# Editing a nanobody against a DUF3775 protein

Our target was a DUF3775 domain-containing protein from a Candidatus Melainabacteria bacterium.

Target sequence: MSVLKLTKTLDAEIVLEIIKLSDQSRNTERLMFQKLMTNQTQADAESPKRSLIDVLNSMSDEQVIELTALMWLGRGDYANETVKDAYLDALEVARKAFKREEVGYLVDKPLKAYLLKAMEFEADGAL

Starting nanobody, numbered sequentially along the chain: QVQLQESGGGSVQPGGSLTLSCAASGYTSGIRAVGWFRQAPGKENEGVAAIYIGDGSTTYADSVKGRFTISRDNAKDTVYLRMNSLKPEDTAIYYCASLSRSRDGYDYHVYWGQGTQVTVSS

The predicted pose of the binder on its target:
């Protein structure tokens, strides 16, 4: 899976990096949860989500909009006769709802599952 | 900023039940976990139960397993501790605490409620 044809500004390399960072950060956040019970979690602890947030903040508005739409496509929110039309429906909603300060919406989503599913839909040409 | 408010504490006889509530307000979308802690007279603060918001997984201190249940209201920013089969040694001030991420996402903080007294005596 080397090229995303659905997206204009977001490429597969960036999506795969986001998947990796989301997976890694979830594992690290679980460790912080485990430490909560022993009062070992400190104020001012550096976020395990830092690398993911840095990538999201470095992306253009359109790249974030496309990532959101791709994630919703993979989540199954949109039904259509074609994968492209389902993506375009998701994209329209994502563009209208977009706010830069709400990029945190994506940080806690199961991005691996949804983004991988969206890439699978594109490759198969079928929802 | 997260504010936590406990409620539901009180006095019961051994074998009784209580349900504590932890209502969150402020920047609640940053909350990643909620835990219940207790401090009995002359003892250190100890973790009782906690819930991870990410996947709903829970953990319990050995001393309360099978008797206490932590749960979250999916529609509200409220976490509950259902305490059954209460014993005198469960007497303590109970606190909820949140593991919360800052608005910019770069820092995690622990916020504490004010506490609610639970007394179990004959």
């Amino acid at each position: 899976m080397s090229v995303l044809k659905l997206t204009k500004t977001l490429d597969a390399e960036i999506v795969l990096e986001i998947i990796k960072l989301s997976d890694q950060s979830r594992n690290t956040e679980r460790l912080m949860f485990q430490k909560l019970m022993t009062n070992q979690t400190q104020a001012d602890a550096e976020s395990p989500k830092r690398s993911l947030i840095d990538v999201l903040n470095s992306m253009s508005d359109e790249q974030v909009i496309e990532l959101t739409a791709l994630m919703w496509l993979g989540r199954g929110d949109y039904a259509n006769e074609t994968v492209k039309d389902a993506y375009l429906d998701a994209l329209e909603v994502a563009r209208k709802a977009f706010k830069r300060e709400e990029v945190g919406y994506l940080v806690d989503k199961p991005l691996k599952a949804y983004l991988l599913k969206a890439m699978e839909f594109e490759a198969d040409g079928a929802l | 900023q997260v504010q936590l408010q406990e409620s539901g504490g009180g006095s019961v006889q051994p074998g009784g039940s209580l349900t504590l509530s932890c209502a969150a307000s402020g920047y609640t979308s940053g909350i990643r976990a909620v835990g219940w802690f207790r401090q009995a007279p002359g003892k250190e603060n100890e973790g009782v139960a906690a819930i991870y918001i990410g996947d709903g997984s829970t953990t319990y201190a050995d001393s309360v397993k099978g008797r206490f249940t932590i749960s979250r209201d999916n529609a509200k920013d409220t976490v509950y501790l259902r305490m059954n089969s209460l014993k005198p040694e469960d007497t303590a001030i109970y606190y909820c605490a949140s593991l919360s991420r800052s608005r910019d996402g770069y820092d995690y903080h622990v916020y504490w409620g004010q506490g609610t007294q639970v007394t179990v005596s004959s």

Every structure here was computed, and each change in binding reflects a model's judgment of the interface, not a measurement.

## p.Arg32Glu + p.Leu99Asn

We began in the binder's loops. Arg32 in CDR1 formed salt bridges with target Glu29 and Asp108, while Leu99 in CDR3 rested on target Met32. With both replaced, predicted affinity fell sharply, and no reliable pose emerged. Glutamate probably repelled those acids, and asparagine offered methionine little hydrophobic surface.

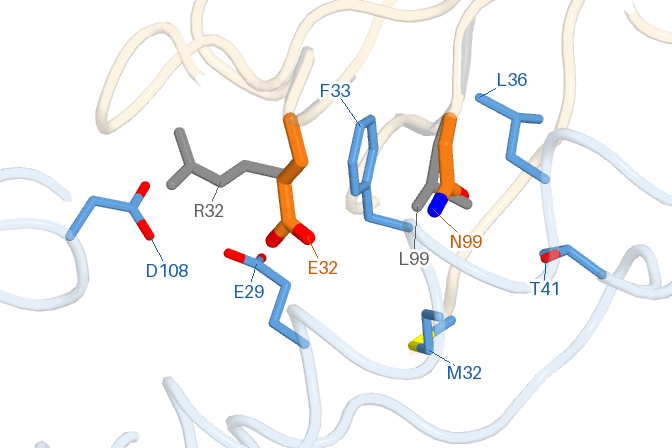
p.Arg32Glu + p.Leu99Asn overlaid on the starting pose near target Glu29, Met32 and Asp108, with old side chains gray, new ones orange and target residues blue. These views use one predicted model apiece and draw its polar contacts as dashes; the text follows the consensus of the predictions, so the two can differ.

## p.Thr28Ile + p.Gly54Phe + p.Tyr108Arg

Thr28 had no steady partner, and Gly54 in CDR2 grazed target Arg26. Tyr108 in CDR3 hydrogen-bonded to target Glu29 and Ala45 and lay against Met32, Ser47 and Pro48.

This variant ranked higher and became the reference, our best design so far. In a shifted pose, Phe54 packed against target Arg26 and Pro110, while Arg108 formed a salt bridge with Glu29 and a hydrogen bond with Ser25. Ile28 stayed unengaged. Either the added packing or the charge pairing could have helped.

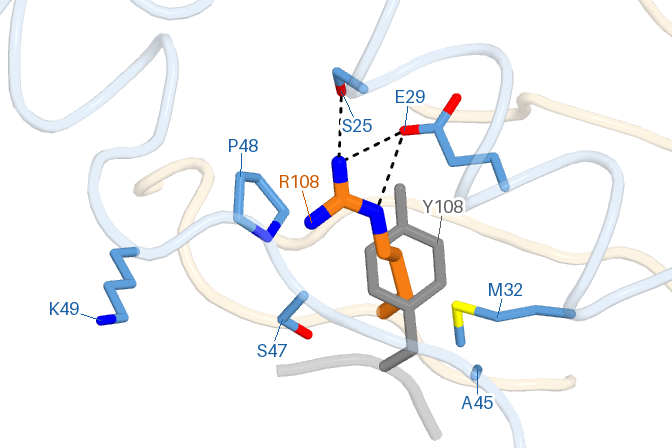
p.Tyr108Arg with target Ser25, Glu29 and Met32.

## p.Ser57Trp + p.Arg108Lys + p.Val110Phe

Ser57 in CDR2 hydrogen-bonded to target Arg30, Arg108 paired with Glu29, and Val110 in CDR3 touched Leu36. The combination was expected to hurt. Lys108 kept arginine's partners, Trp57 traded the hydrogen bond for packing on target Arg30 and Gln34, and Phe110 added Met32 and Phe33. Binder Ala50 left target Met37, but the contacts offered no clear explanation.

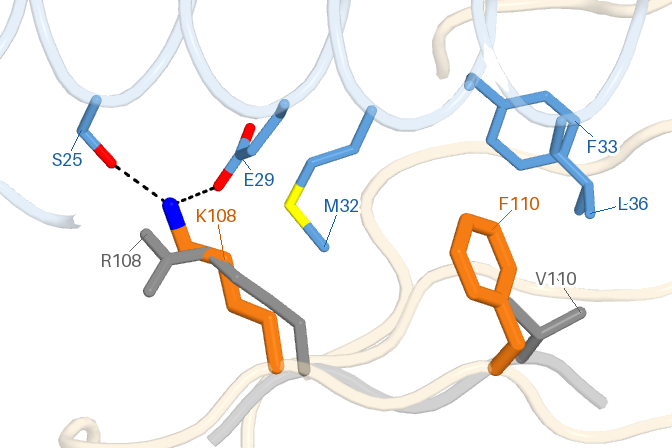
p.Arg108Lys + p.Val110Phe with target Glu29, Met32, Phe33 and Leu36.

## p.Gly35Asn + p.Phe54Val

Gly35 in CDR1 brushed target Phe33 and Met37, and Phe54 covered Arg26 and Pro110. Predicted affinity fell. Asn35 hydrogen-bonded to the backbone of target Leu36, but valine hardly reached Arg26. The pose moved, pulling binder framework residue Phe37 off target Phe33, Leu36 and Met37. Lost packing plausibly outweighed the new bond.

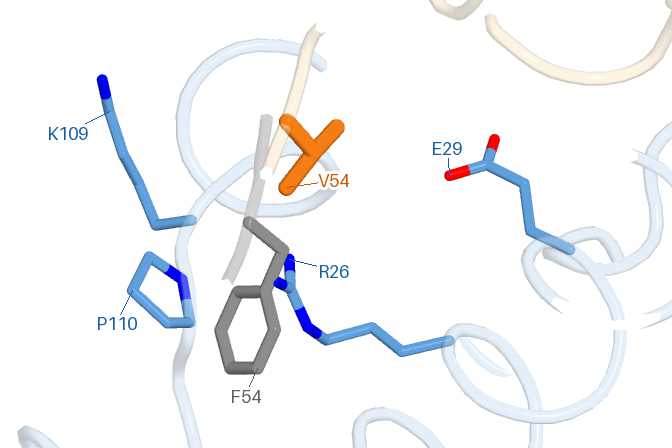
p.Phe54Val with target Arg26, Glu29 and Pro110.

## p.Val34Thr + p.Leu99Ser

Val34 in CDR1 only skimmed target Phe33, whereas Leu99 now lay against Glu29, Met32 and Phe33. These edits were predicted to be very harmful, leaving no dependable pose. As before, a polar residue at 99 probably served this greasy patch poorly, though threonine may also have disturbed the nanobody's core.

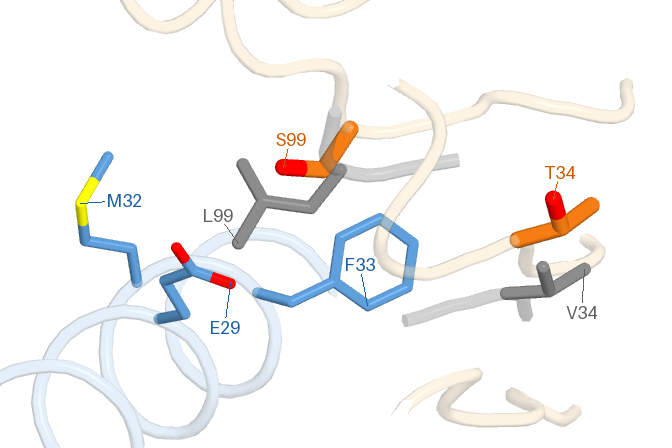
p.Val34Thr + p.Leu99Ser with target Glu29, Met32 and Phe33.

## p.Tyr27Phe + p.Arg32Lys

Back in CDR1, Tyr27 grazed target Asp108, and Arg32 bridged to both Glu29 and Asp108. The pair was predicted to stabilize the complex, so we carried it forward. Phe27 had no lasting contact. Lys32 kept the Asp108 salt bridge but merely packed on Glu29, while binder Arg101 settled against target Asp108 and left Val107. Positive charge still faced the acids, although why this arrangement won was unclear.

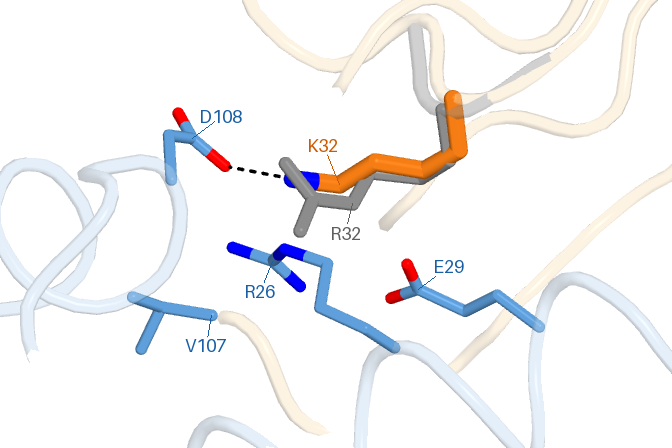
p.Arg32Lys with target Glu29 and Asp108.

## p.Tyr52Asn + p.Ser98Asn

Tyr52 in CDR2 lay across target Arg30 and Phe33, which Ser98 in CDR3 only brushed. The variant ranked far lower and could not be placed confidently. Asparagine likely lacked the broad face that tyrosine presented to this helix.

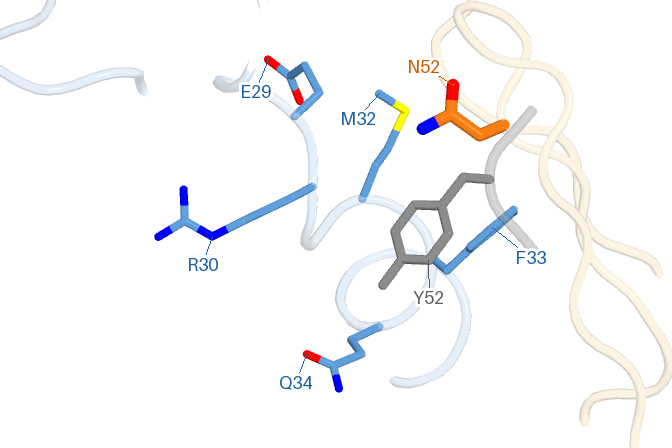
p.Tyr52Asn with target Glu29, Arg30 and Phe33.

## p.Ser57Thr + p.Ala97Ser + p.Arg101Asn

Ser57 hydrogen-bonded to target Arg30, and Ala97 skimmed Phe33. Arg101 in CDR3 held target Asp108 in a salt bridge and hydrogen-bonded to the Gly104 backbone. Together, the edits were predicted to destabilize the complex. The pose shifted and all the new residues made only glancing contact, so the lost polar pairings were a likely cost.

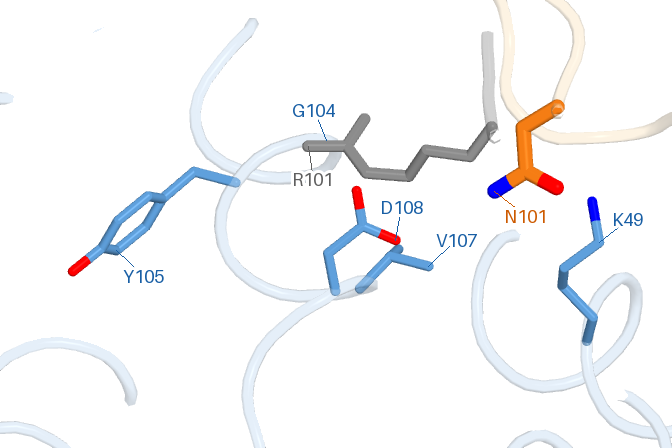
p.Arg101Asn with target Lys49, Gly104 and Asp108.

## p.Thr59Ile + p.Leu99Trp

Thr59 in CDR2 had no stable contact, and Leu99 sat on target Glu29, Met32 and Phe33. Predicted affinity rose, giving us a new reference. Ile59 packed against target Phe33, Gln34 and Met37, and Trp99 against Met32. As the pose adjusted, binder Tyr52 regained a hydrogen bond to target Glu29. Larger hydrophobic side chains seemed to suit this face, though we could not divide the credit.

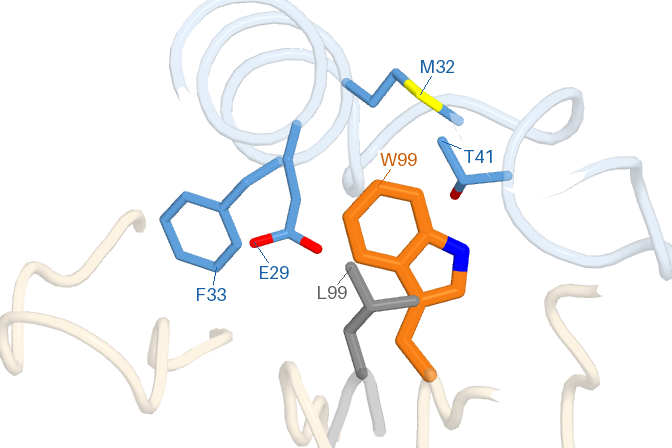
p.Leu99Trp with target Glu29, Met32 and Phe33.

## p.Ser29Tyr + p.Arg108Gly

Ser29 in CDR1 grazed target Asp108. In the current pose, binder Arg108 packed on target loop residue Ala45 and shared a backbone hydrogen bond with it. This pair was expected to hurt badly. Neither replacement held a partner, and binder Tyr106 lost its packing on target Arg50. Removing the side chain at 108 may have loosened CDR3.

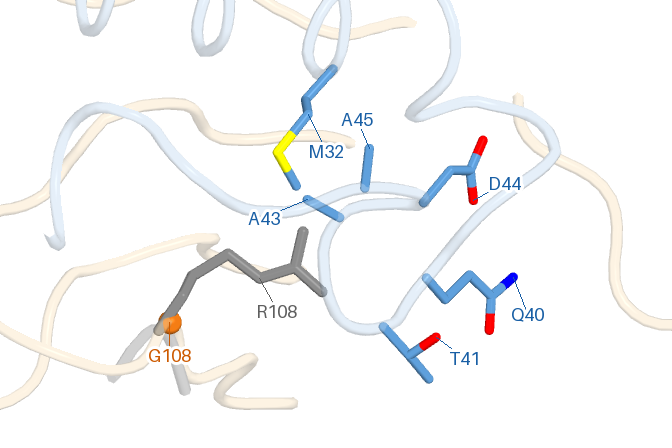
p.Arg108Gly with target Ala43, Asp44 and Ala45.

## p.Tyr52His + p.Ile59Leu + p.Asp107Trp

Tyr52 touched target Glu29, Arg30 and Phe33, and Ile59 covered Phe33, Gln34 and Met37. Asp107 in CDR3 formed a salt bridge with target Arg50.

The result ranked lower. Leu59 preserved isoleucine's contacts, but His52 kept only Phe33, and Trp107 rested on target Ala45 and Glu46. Binder Asp55 also lost its bridge to target Arg30. The new packing apparently could not repay these losses.

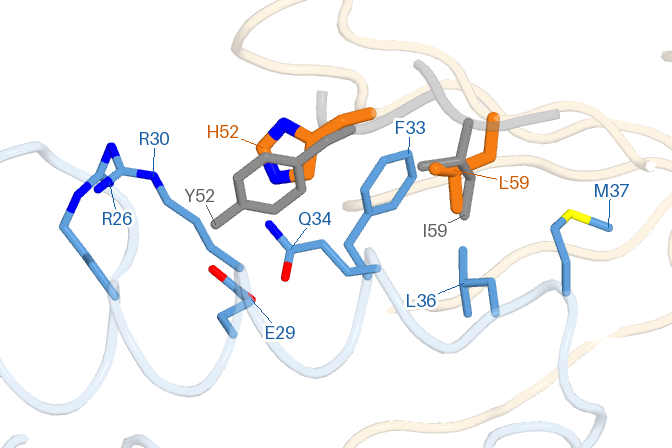
p.Tyr52His + p.Ile59Leu with target Glu29, Arg30, Phe33 and Met37.

## p.Phe54His + p.Arg108Ser

Here we returned to Phe54, on target Arg26 and Pro110, and Arg108, on Ala45. Predicted affinity dropped steeply. His54 hydrogen-bonded to Arg26 but lost Pro110, while Ser108 kept the backbone bond to Ala45 without the packing. Hydrogen bonds alone seemed a poor substitute for side-chain coverage.

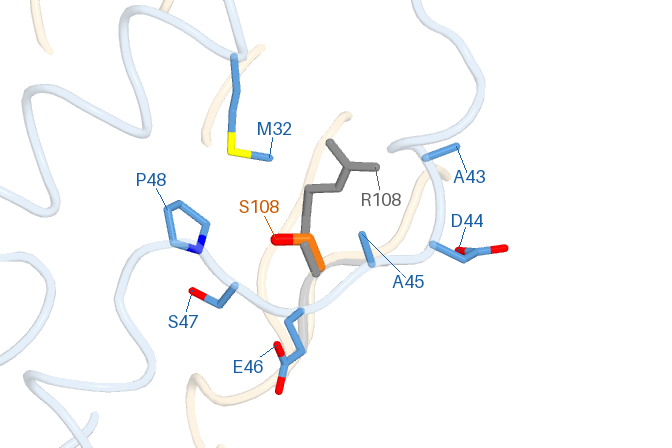
p.Arg108Ser with target Asp44, Ala45 and Glu46.

## p.Asp55Thr + p.Asp104Arg

Asp55 in CDR2 paired with target Arg30, and Asp104 in CDR3 lightly touched Ile53. Replacing both was predicted to destabilize the complex severely, with no credible pose. Threonine could not supply the salt bridge, and the charge reversal may have added to the damage.

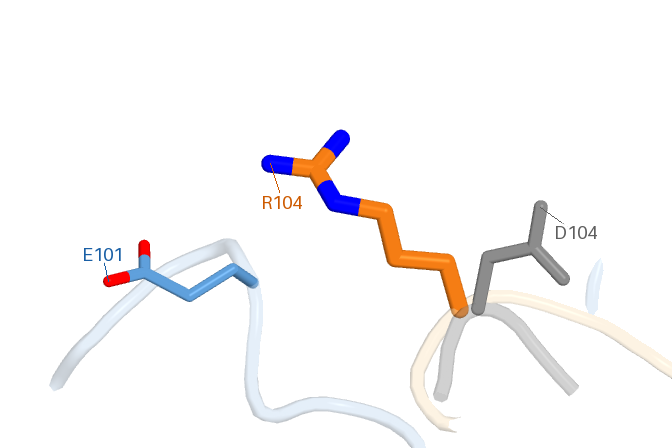
p.Asp104Arg overlaid on the reference pose, with target Glu101.

## p.Gly35Tyr + p.Tyr106Pro

Gly35 had no steady partner. Tyr106 in CDR3 packed along target Arg50, Ile53 and Asp54, hydrogen-bonding to Asp54 and Asn57 and, through its backbone, to Ser47 and Arg50.

The edits were predicted to be harmful. Pro106, with neither a hydroxyl nor a backbone NH, retained only Ile53. Tyr35 gained packing on target Phe33, Leu36 and Met37, perhaps cushioning the loss.

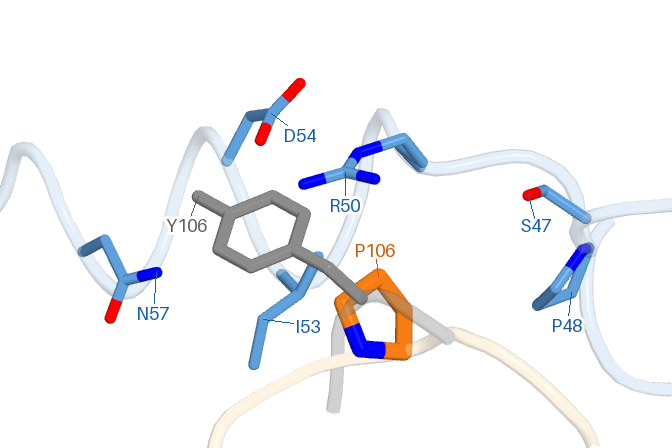
p.Tyr106Pro with target Ser47, Arg50, Ile53, Asp54 and Asn57.

## p.Tyr106Val + p.His109Tyr

This variant replaced the same tyrosine along with CDR3's His109, which hydrogen-bonded to target Asp44. It ranked much lower, and its pose was uncertain. Valine presumably could not reach target Asp54 and Asn57, and the Asp44 bond may have suffered too.

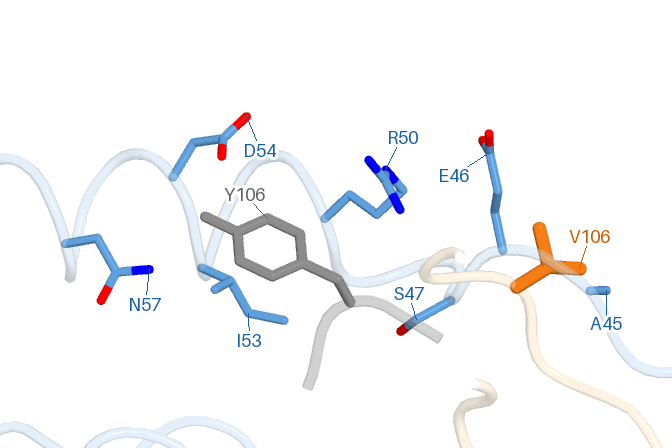
p.Tyr106Val overlaid on the reference pose, with target Arg50, Ile53, Asp54 and Asn57.

## p.Ser57Tyr + p.Tyr106Asp

Ser57 by now only brushed target Phe33, while Tyr106 still spanned Arg50 to Asn57. Predicted affinity plunged, and no trustworthy pose was found. Aspartate removed the ring and probably put like charge beside target Asp54.

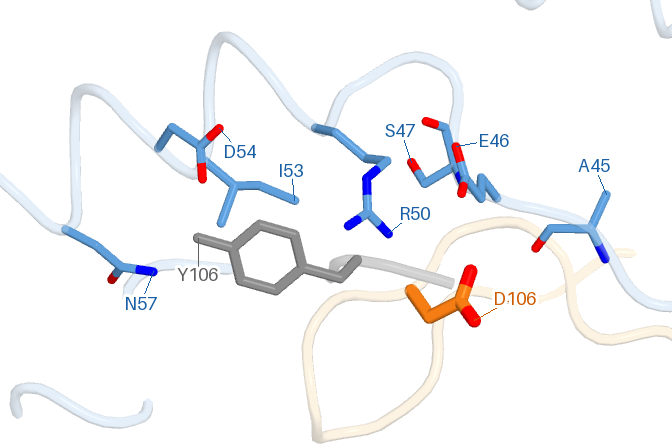
p.Tyr106Asp overlaid on the reference pose, with target Arg50, Ile53, Asp54 and Asn57.

## p.Phe54Gln + p.Arg101Lys

Phe54 lay on target Arg26 and Pro110, and Arg101 packed on Gly104 and bridged to Asp108. The pair was expected to hurt greatly, and the binder found no convincing placement. Glutamine gave up aromatic packing, and lysine, though still positive, may not have matched arginine's geometry.

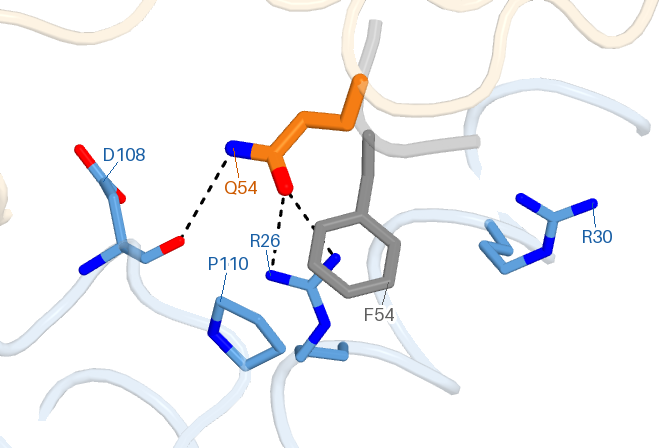
p.Phe54Gln with target Arg26, Arg30 and Pro110.

## What the predictions favored

The best design carried p.Tyr27Phe + p.Thr28Ile + p.Arg32Lys + p.Gly54Phe + p.Thr59Ile + p.Leu99Trp + p.Tyr108Arg. It ranked far above the start, with moderate confidence in its predicted interface.

Final sequence: QVQLQESGGGSVQPGGSLTLSCAASGFISGIKAVGWFRQAPGKENEGVAAIYIFDGSTIYADSVKGRFTISRDNAKDTVYLRMNSLKPEDTAIYYCASWSRSRDGYDRHVYWGQGTQVTVSS

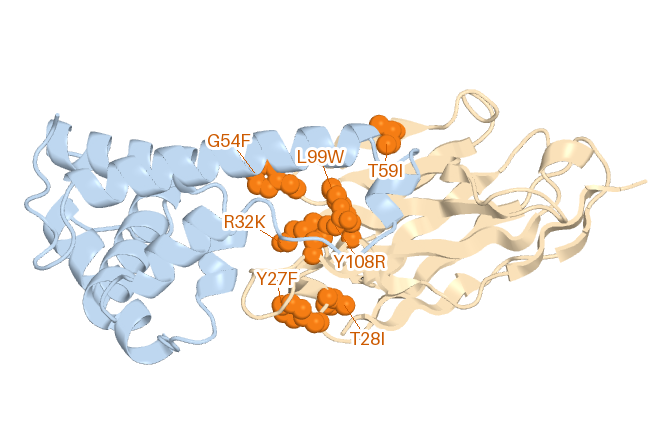
The whole final complex, with the target pale blue, the binder pale orange and changed side chains as orange spheres.

So what did this target want? Edits always came in groups, so each preference remains an inference. The predictions favored aromatic or hydrophobic binder residues along the target helix from Arg26 to Met37: Tyr52, Phe54, Ile59 and Trp99. They also favored complementary charges, with binder Lys32 and Arg101 facing target Asp108, and binder Asp55 and Asp107 facing target Arg30 and Arg50. In CDR3, Tyr106 appeared to anchor the binder on the target's Arg50 helix, while Arg108 and His109 held the loop at Asp44 and Ala45.

The predictions argued against small polar residues at binder position 99, shrinking the rings at 52, 54 or 106, tiny side chains at 108, and negative charge facing the target's acids.